# Designing a minibinder for a Grimontia GST N-terminal domain-containing protein

Our target was the GST N-terminal domain-containing protein from Grimontia sp. AD028, possibly just one domain of it.

Target sequence: MNKIFKNAGLMPSKTIHTKKGRSMPELNAHNLYHKNYCPFCLKVRAALKMMNLDVALVDVGADREAYQELVTEGGRGMVPCLRIEHDDGTVEWMYESDDIIEYFEENFAK

Starting binder: QNLEEFVEFLKEMLDEIDKAMKENRDDPEMFAELRMSYRILRELLDEYEAVVARRKKKKGKKKKAA

Computed backbone of the complex, before any changes:
Amino acid sequence: MNKIFKNAGLMPSKTIHTKKGRSMPELNAHNLYHKNYCPFCLKVRAALKMMNLDVALVDVGADREAYQELVTEGGRGMVPCLRIEHDDGTVEWMYESDDIIEYFEENFAK
Amino acid sequence: QNLEEFVEFLKEMLDEIDKAMKENRDDPEMFAELRMSYRILRELLDEYEAVVARRKKKKGKKKKAA
Repeated sequence: MNKIFKNAGLMPSKTIHTKKGRSMPELNAHNLYHKNYCPFCLKVRAALKMMNLDVALVDVGADREAYQELVTEGGRGMVPCLRIEHDDGTVEWMYESDDIIEYFEENFAK
Repeated sequence: QNLEEFVEFLKEMLDEIDKAMKENRDDPEMFAELRMSYRILRELLDEYEAVVARRKKKKGKKKKAA
């Protein structure tokens, strides 16, 4: 019972959170928007495989709603794009393959 | 360990791209994109196969240093 009402969003949004600044999002807060044969998408996926990082993939070639979200929320229908959901509920969209690779190297590798 | 799995992953992707190129030979824009994807992964594969080969030579040369 409690879990259902909490999940329905009937509680103040900030009551559960610490009110300090941002922490680093966990790996499961990341989604890589990609297409199967996109060259730069493959470059990012190869780098993640090398780092042994299991990042959830969103295939915008197969998922029309995901493509629409990428266009409207991210600003362009370009892939690869990393969607990062921060702990405060804000969403960051990172578009450059080299930036995405560097982001994971600096924050999750090692 | 991870390097061998990575090389295998690249080989599997190259094989899939090669099949897709054959299936899309009548679509010049799609074919060009697939060809670029092939080139990028081929360059990565060549690079990491050299790393794997160096690692094997290193192990083989342990006997020579006795």

Every structure and binding outcome here was computed, and none was measured.

## E to K at position 16, E to D at 33, Y to F at 48

Let's begin with binder E16, in helix 1, and E33 and Y48, in helix 2. Their contacts were unknown because the starting design could not be placed reliably on the target.

The predicted interface was less stable, so the starting design remained our baseline. The variant could not be placed either, leaving the charge reversal, shorter acid and lost hydroxyl indistinguishable as causes.

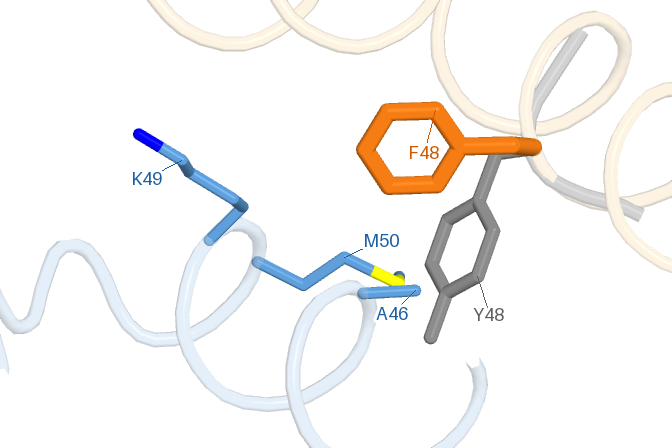
Y to F at position 48 near target A46, K49 and M50, with the old side chain gray, the new orange and the target blue. Only one of the repeated predictions is pictured each time, with dashes for its possible hydrogen bonds; the text follows the consensus of the predictions, so the two can differ.

## S to R at position 37, I to D at 40

Binder S37 and I40 lay about a turn apart in helix 2, with no known partners.

The pair lowered predicted affinity relative to the baseline and was dropped. No reliable pose emerged, so we could not tell what the two new charges faced.

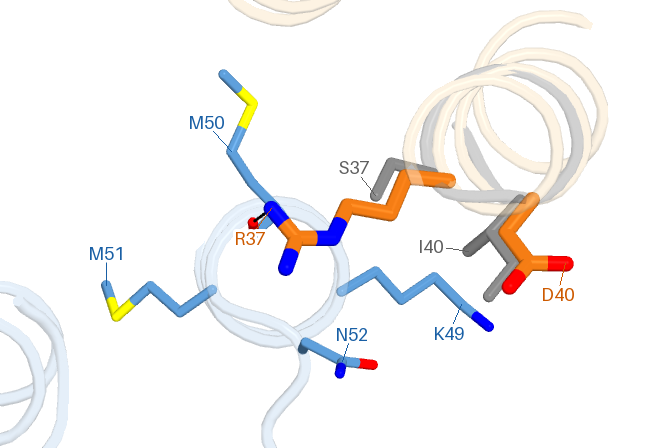
S to R at position 37 and I to D at 40, with target K49, M50, M51 and N52.

## S to D at position 37, I to L at 40

The same two binder residues, still unplaced, now became an acid and an isomer of isoleucine.

This variant was predicted to grip less firmly and was set aside. Its placement stayed uncertain, though aspartate's poor fit within helices may have contributed.

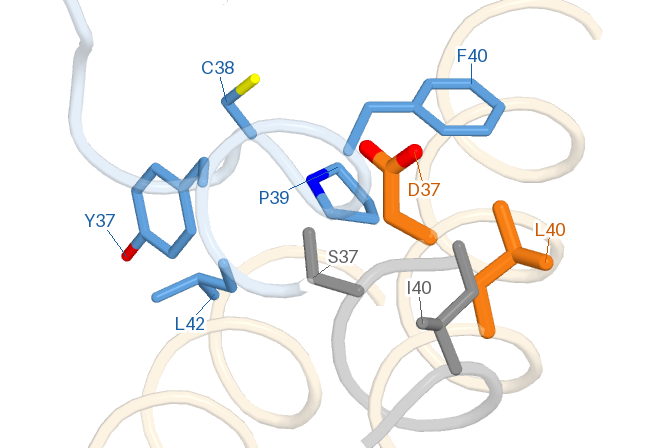
S to D at position 37 and I to L at 40, with target Y37, P39 and L42.

## F to M at position 9, E to K at 16

Binder F9 and E16 sat two turns apart in helix 1, their partners undetermined.

Predicted binding was judged worse, and the baseline stood. Both variants carrying K16 had now lost ground, but neither isolated it or offered contacts to explain why.

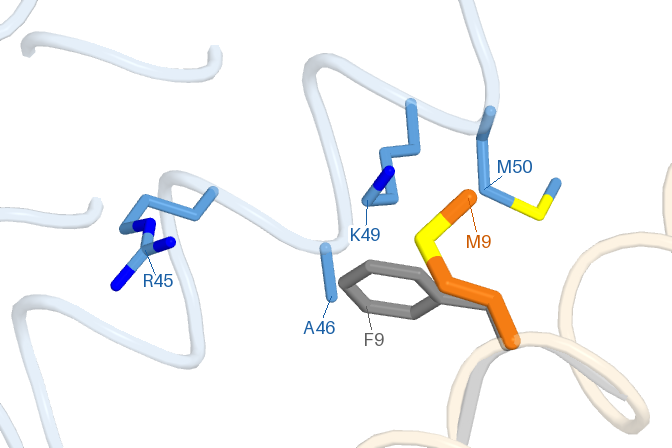
F to M at position 9, with target R45, A46, K49 and M50.

## F to Y at position 6, M to T at 36

Here a hydrophobic residue in each binder helix, neither with established contacts, gave way to one bearing a hydroxyl.

The prediction was probably a worse binder, so we kept neither substitution. With no dependable pose, the reason remained open.

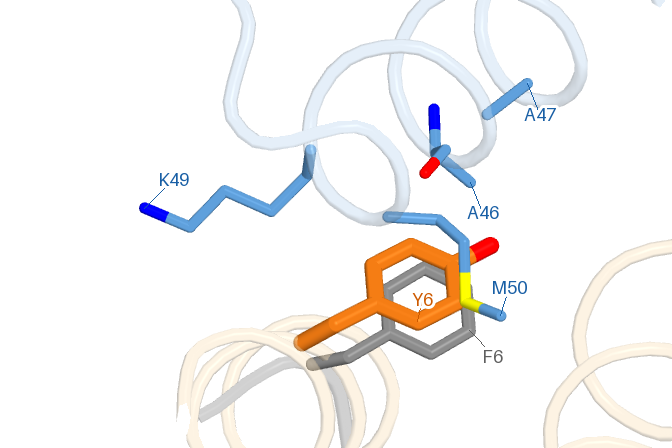
F to Y at position 6, with target A46, A47, K49 and M50.

## L to M at position 34, M to N at 36

Binder L34 and M36, both in helix 2, likewise had no assignable partners.

With these substitutions, contact with the target was expected to persist about unchanged, and the baseline stayed. The variant also lacked a settled pose, so the tie said little about either position.

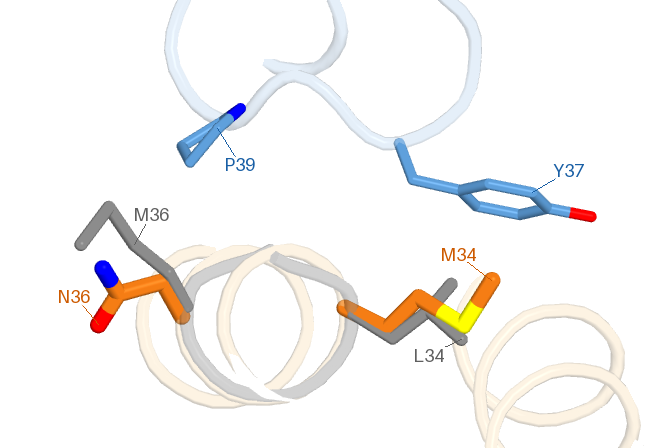
L to M at position 34 and M to N at 36, with target Y37 and P39.

## A to T at position 20, L to A at 34

Binder A20 belonged to helix 1 and L34 to helix 2, and neither had known contacts.

The modelled interface was more stable, and this variant became the baseline. Now we had a pose to read. Binder T20 hydrogen-bonded to target N36 and rested against target Y37, while binder A34 grazed that same tyrosine. Threonine's hydroxyl and methyl plausibly suited these neighboring loop residues, and alanine may have made room, but the credit belonged to the pair.

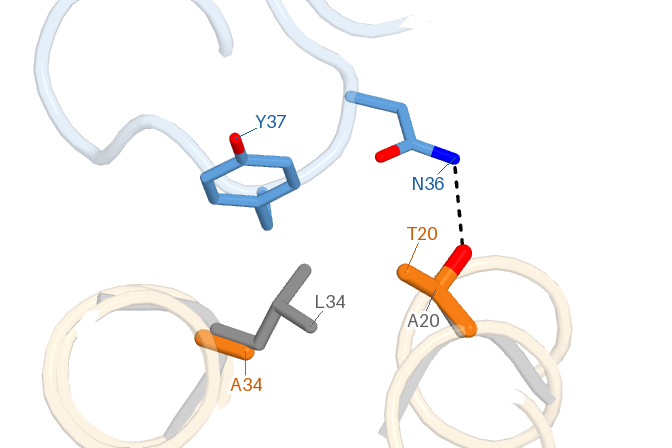
A to T at position 20 and L to A at 34, with target N36 and Y37.

## N to G at position 2, F to H at 6

Binder N2, in the opening loop, had no lasting target contact. Binder F6 lay against A46, K49 and M50 on a target helix.

These substitutions sharply lowered predicted affinity and were discarded. The pose became unreliable. Histidine was probably too polar for a patch formed by alanine, methionine and lysine's hydrocarbon stem, although glycine might also have loosened the start of the binder's helix.

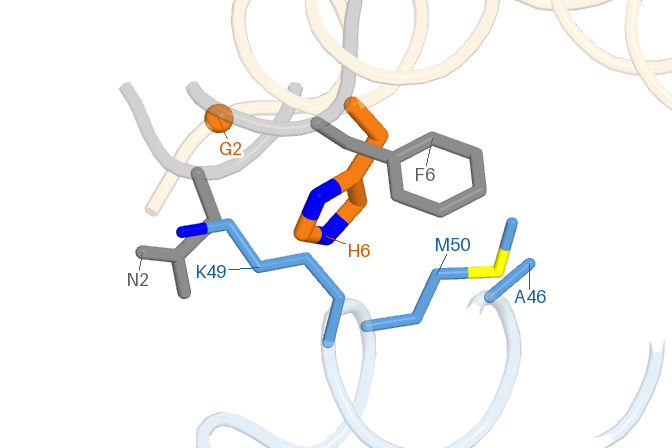
N to G at position 2 and F to H at 6, with target A46, K49 and M50.

## S to G at position 37, I to L at 40, A to N at 65

Binder S37 hydrogen-bonded to the backbone of target Y37 and leaned on target P39. Binder I40 brushed that proline, while A65, at the far end of helix 2, had no regular partner.

The variant was predicted to grip more firmly, and all three substitutions entered the baseline. Binder G37 lightly touched target Y37, P39 and L42, binder L40 still brushed P39, and N65 stayed unengaged. Notice that a hydrogen bond was given up. Perhaps removing the side chain let the helix settle closer, though glycine was not tested alone.

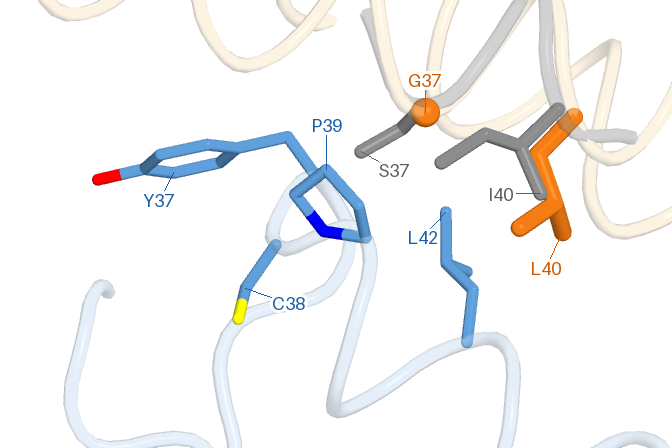
S to G at position 37 and I to L at 40, with target Y37, P39 and L42.

## F to H at position 6, L to F at 41

Binder F6 covered target A46, K49 and M50, and binder L41, in helix 2, met target L42.

Predicted binding was judged far worse, so the baseline held. As before with H6, no trustworthy pose remained. That repetition pointed toward histidine, though the bulkier F41 could also have crowded the target's leucine.

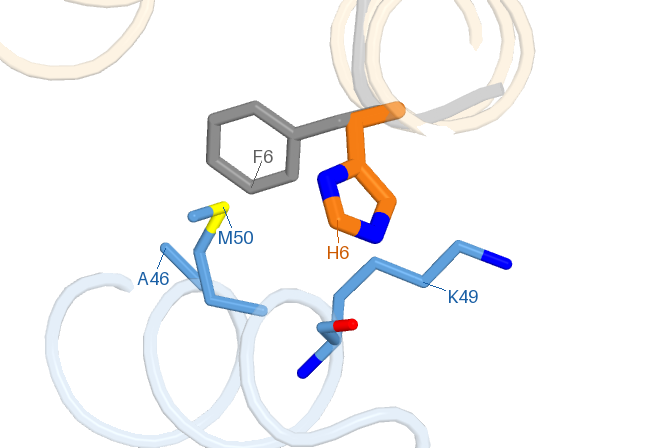
F to H at position 6, with target A46, K49 and M50.

## F to M at position 6, E to D at 16, A to I at 34

Binder F6 occupied its usual patch, E16 formed a salt bridge with target R45, and A34 now sat against target Y37.

The prediction was probably a much worse binder, and it was rejected. Binder M6 retained target K49 and M50 but lost A46. The shorter D16 traded the salt bridge for hydrogen bonds to target N36, one involving backbone, and I34 still met Y37.

Elsewhere, binder I17 gained target N36 and Y37, but binder M30 lost Y37, and E33 lost C38 and P39. The binder seemed to have shifted, with the new contacts failing to repay the losses.

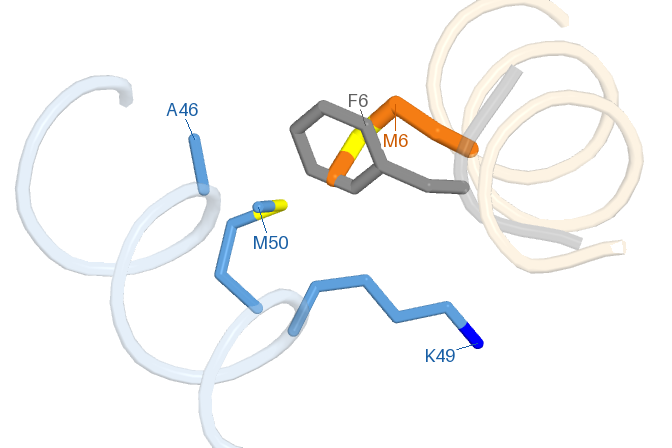
F to M at position 6, with target A46, K49 and M50.

## Q to R at position 1, T to N at 20

Binder Q1 hydrogen-bonded to the backbone of target M50, while binder T20 engaged target N36 and Y37.

Contact with the target was expected to weaken greatly, and we retained neither substitution. Binder R1 found no consistent partner. N20 preserved the hydrogen bond to target N36 but lost the packing against Y37, suggesting that threonine's methyl mattered, although the lost bond at position 1 could have contributed.

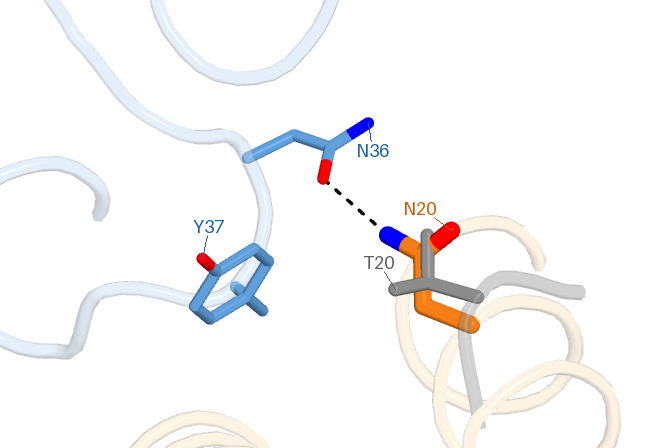
T to N at position 20, with target N36 and Y37.

## M to R at position 36, G to A at 37

Binder M36 skimmed target P39, and binder G37 lay lightly against target Y37, P39 and L42.

The predicted interface was much less stable, leaving the baseline in place. Binder R36 still skimmed the proline, while A37 pressed against it and lost the other two contacts. Even a methyl might have held the helix away, or arginine's charge might have suited this nonpolar spot poorly.

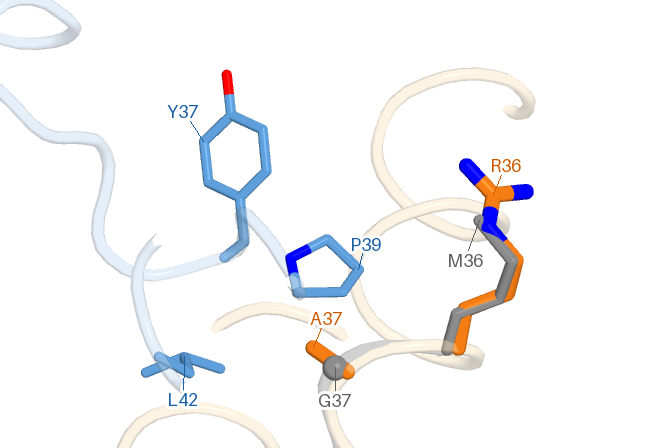
M to R at position 36 and G to A at 37, with target Y37, P39 and L42.

## F to K at position 6, E to M at 16

We returned to helix 1, where binder F6 met target A46, K49 and M50, and E16 paired with target R45.

Predicted affinity fell far below the baseline, and the variant was dropped. It had no credible pose. Lysine plausibly brought a positive charge too near target K49, while methionine could not form the salt bridge.

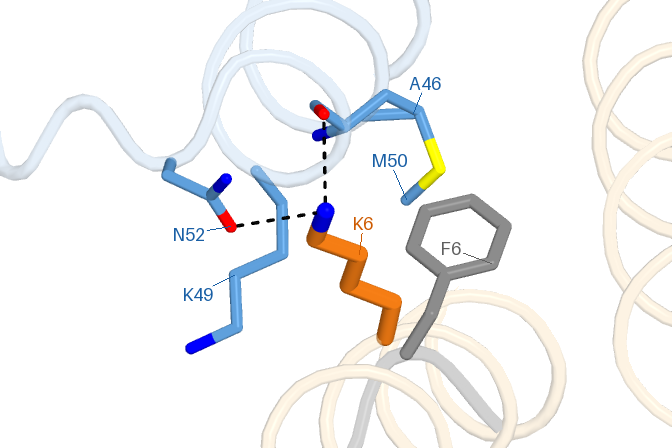
F to K at position 6, with target A46, K49 and M50.

## F to Y at position 6, I to R at 17, G to Y at 37

Binder F6 lay on the A46, K49 and M50 patch, I17 contacted target L42, and G37 grazed target Y37, P39 and L42.

The modelled grip was far less firm, so nothing carried forward. The binder could no longer be placed. A hydroxyl on a nonpolar patch, a charge beside leucine and a ring replacing glycine were all plausible causes.

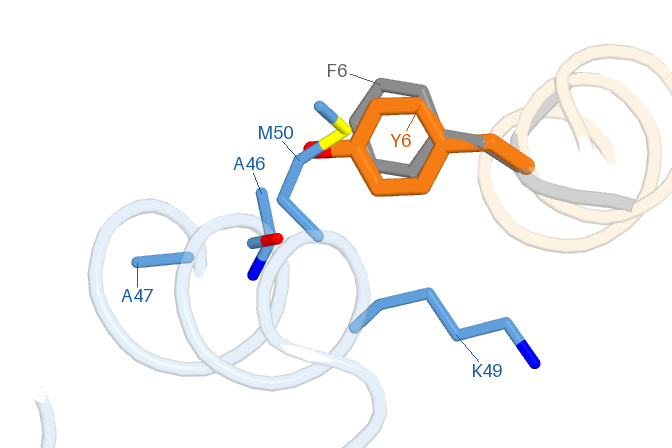
F to Y at position 6, with target A46, A47, K49 and M50.

## T to S at position 20, A to W at 34

Binder T20 and A34 both touched target Y37, with T20 also bonding to target N36.

Predicted binding was judged far worse, and the baseline remained. The pose was uncertain, but serine lacked threonine's methyl, and tryptophan may have overfilled the space beside the target's tyrosine.

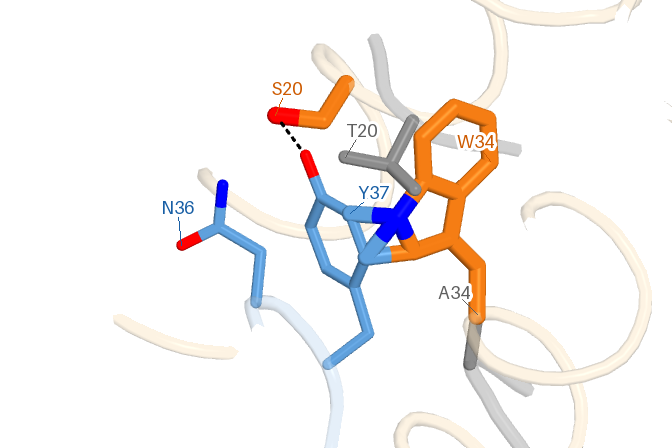
T to S at position 20 and A to W at 34, with target N36 and Y37.

## F to W at position 9, G to Y at 37, Y to F at 48

Binder F9 rested on target R45 and K49, G37 grazed the surface around target P39, and Y48 just reached target M50.

This was predicted to be a much worse binder and was not kept. Both variants with tyrosine at binder position 37 had now lost their poses, consistent with crowding there, although W9 and F48 could not be cleared.

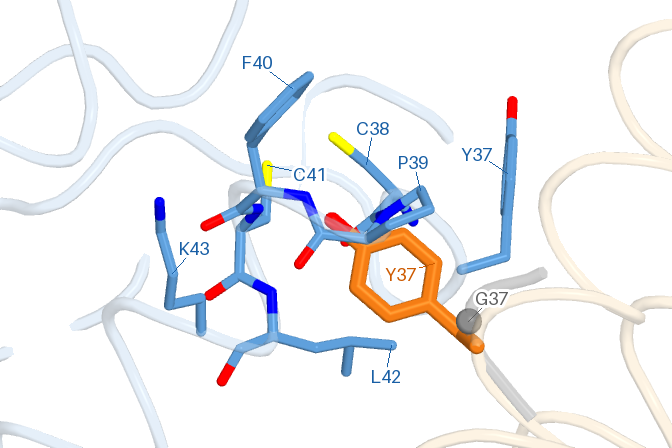
G to Y at position 37, with target Y37, C38, P39 and L42.

## A to P at position 34, G to A at 37, L to Y at 40

Along binder helix 2, A34 touched target Y37, while G37 and L40 both brushed target P39.

Contact was expected to weaken severely, and the baseline was unchanged. No convincing pose survived. Proline may have distorted the helix, and the two larger side chains may have obstructed its approach.

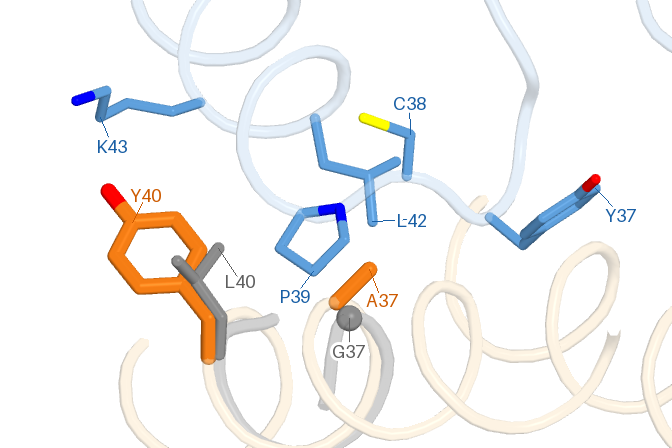
G to A at position 37 and L to Y at 40, with target Y37, P39 and L42.

## Y to R at position 38, R to A at 54

Binder Y38 and R54, both in helix 2, had no persistent target contacts.

The predicted interface was more stable, and both substitutions were kept. Neither new residue engaged the target, but binder I17 gained contact with target Y37. A subtle change in helix packing was possible, though the contacts did not really explain the gain.

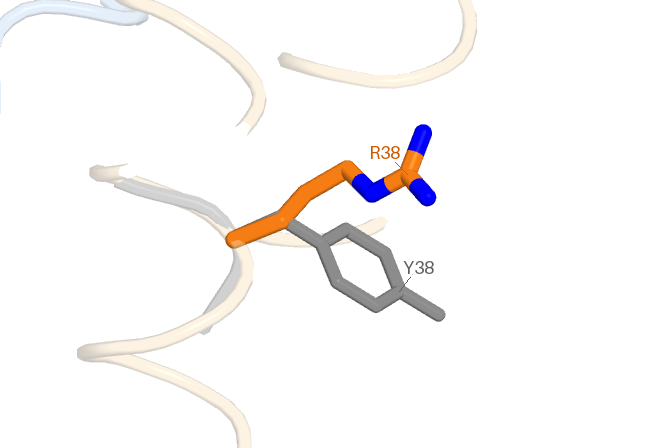
Y to R at position 38, with no target residue near enough to draw.

## What this target wants from a binder

That last variant was the best overall, with a confidently modelled interface and far better predicted binding than the start. It carried T20, A34, G37, R38, L40, A54 and N65.

Final binder: QNLEEFVEFLKEMLDEIDKTMKENRDDPEMFAEARMGRRLLRELLDEYEAVVAARKKKKGKKKKNA

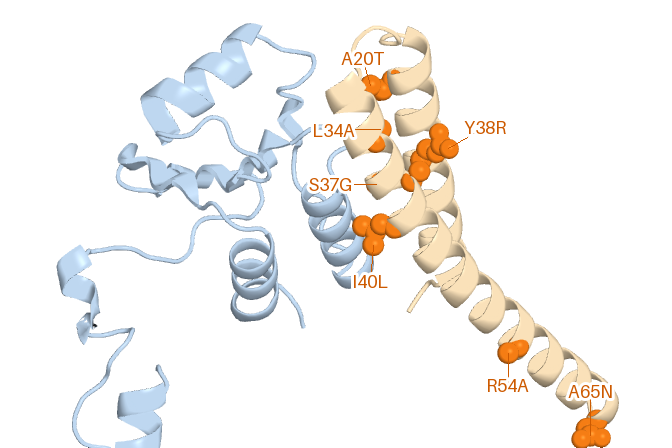
The whole final complex, with the target pale blue, the binder pale orange and side chains differing from the start as orange spheres.

Because substitutions always came in groups, these preferences are inferences. Along the target helix bearing R45, A46, K49 and M50, the predictions favor hydrophobic cover from binder F6, F9, M13 and Y48, with glutamate at 16 to reach R45. Every variant replacing F6 or E16 fared worse.

At the target loop, they favor threonine at binder position 20, bonding to target N36 while touching Y37. Binder I17, M30, E33 and a small A34 also surrounded that tyrosine. Binder E33, M36 and L40 covered target P39, and hydrophobic I17 and L41 met target L42. Glycine was the favored choice at binder position 37.

The predictions argue against polar or charged residues at binder position 6, losing the salt bridge at 16 or the methyl at 20, bulk or proline at 34, and added bulk at 37.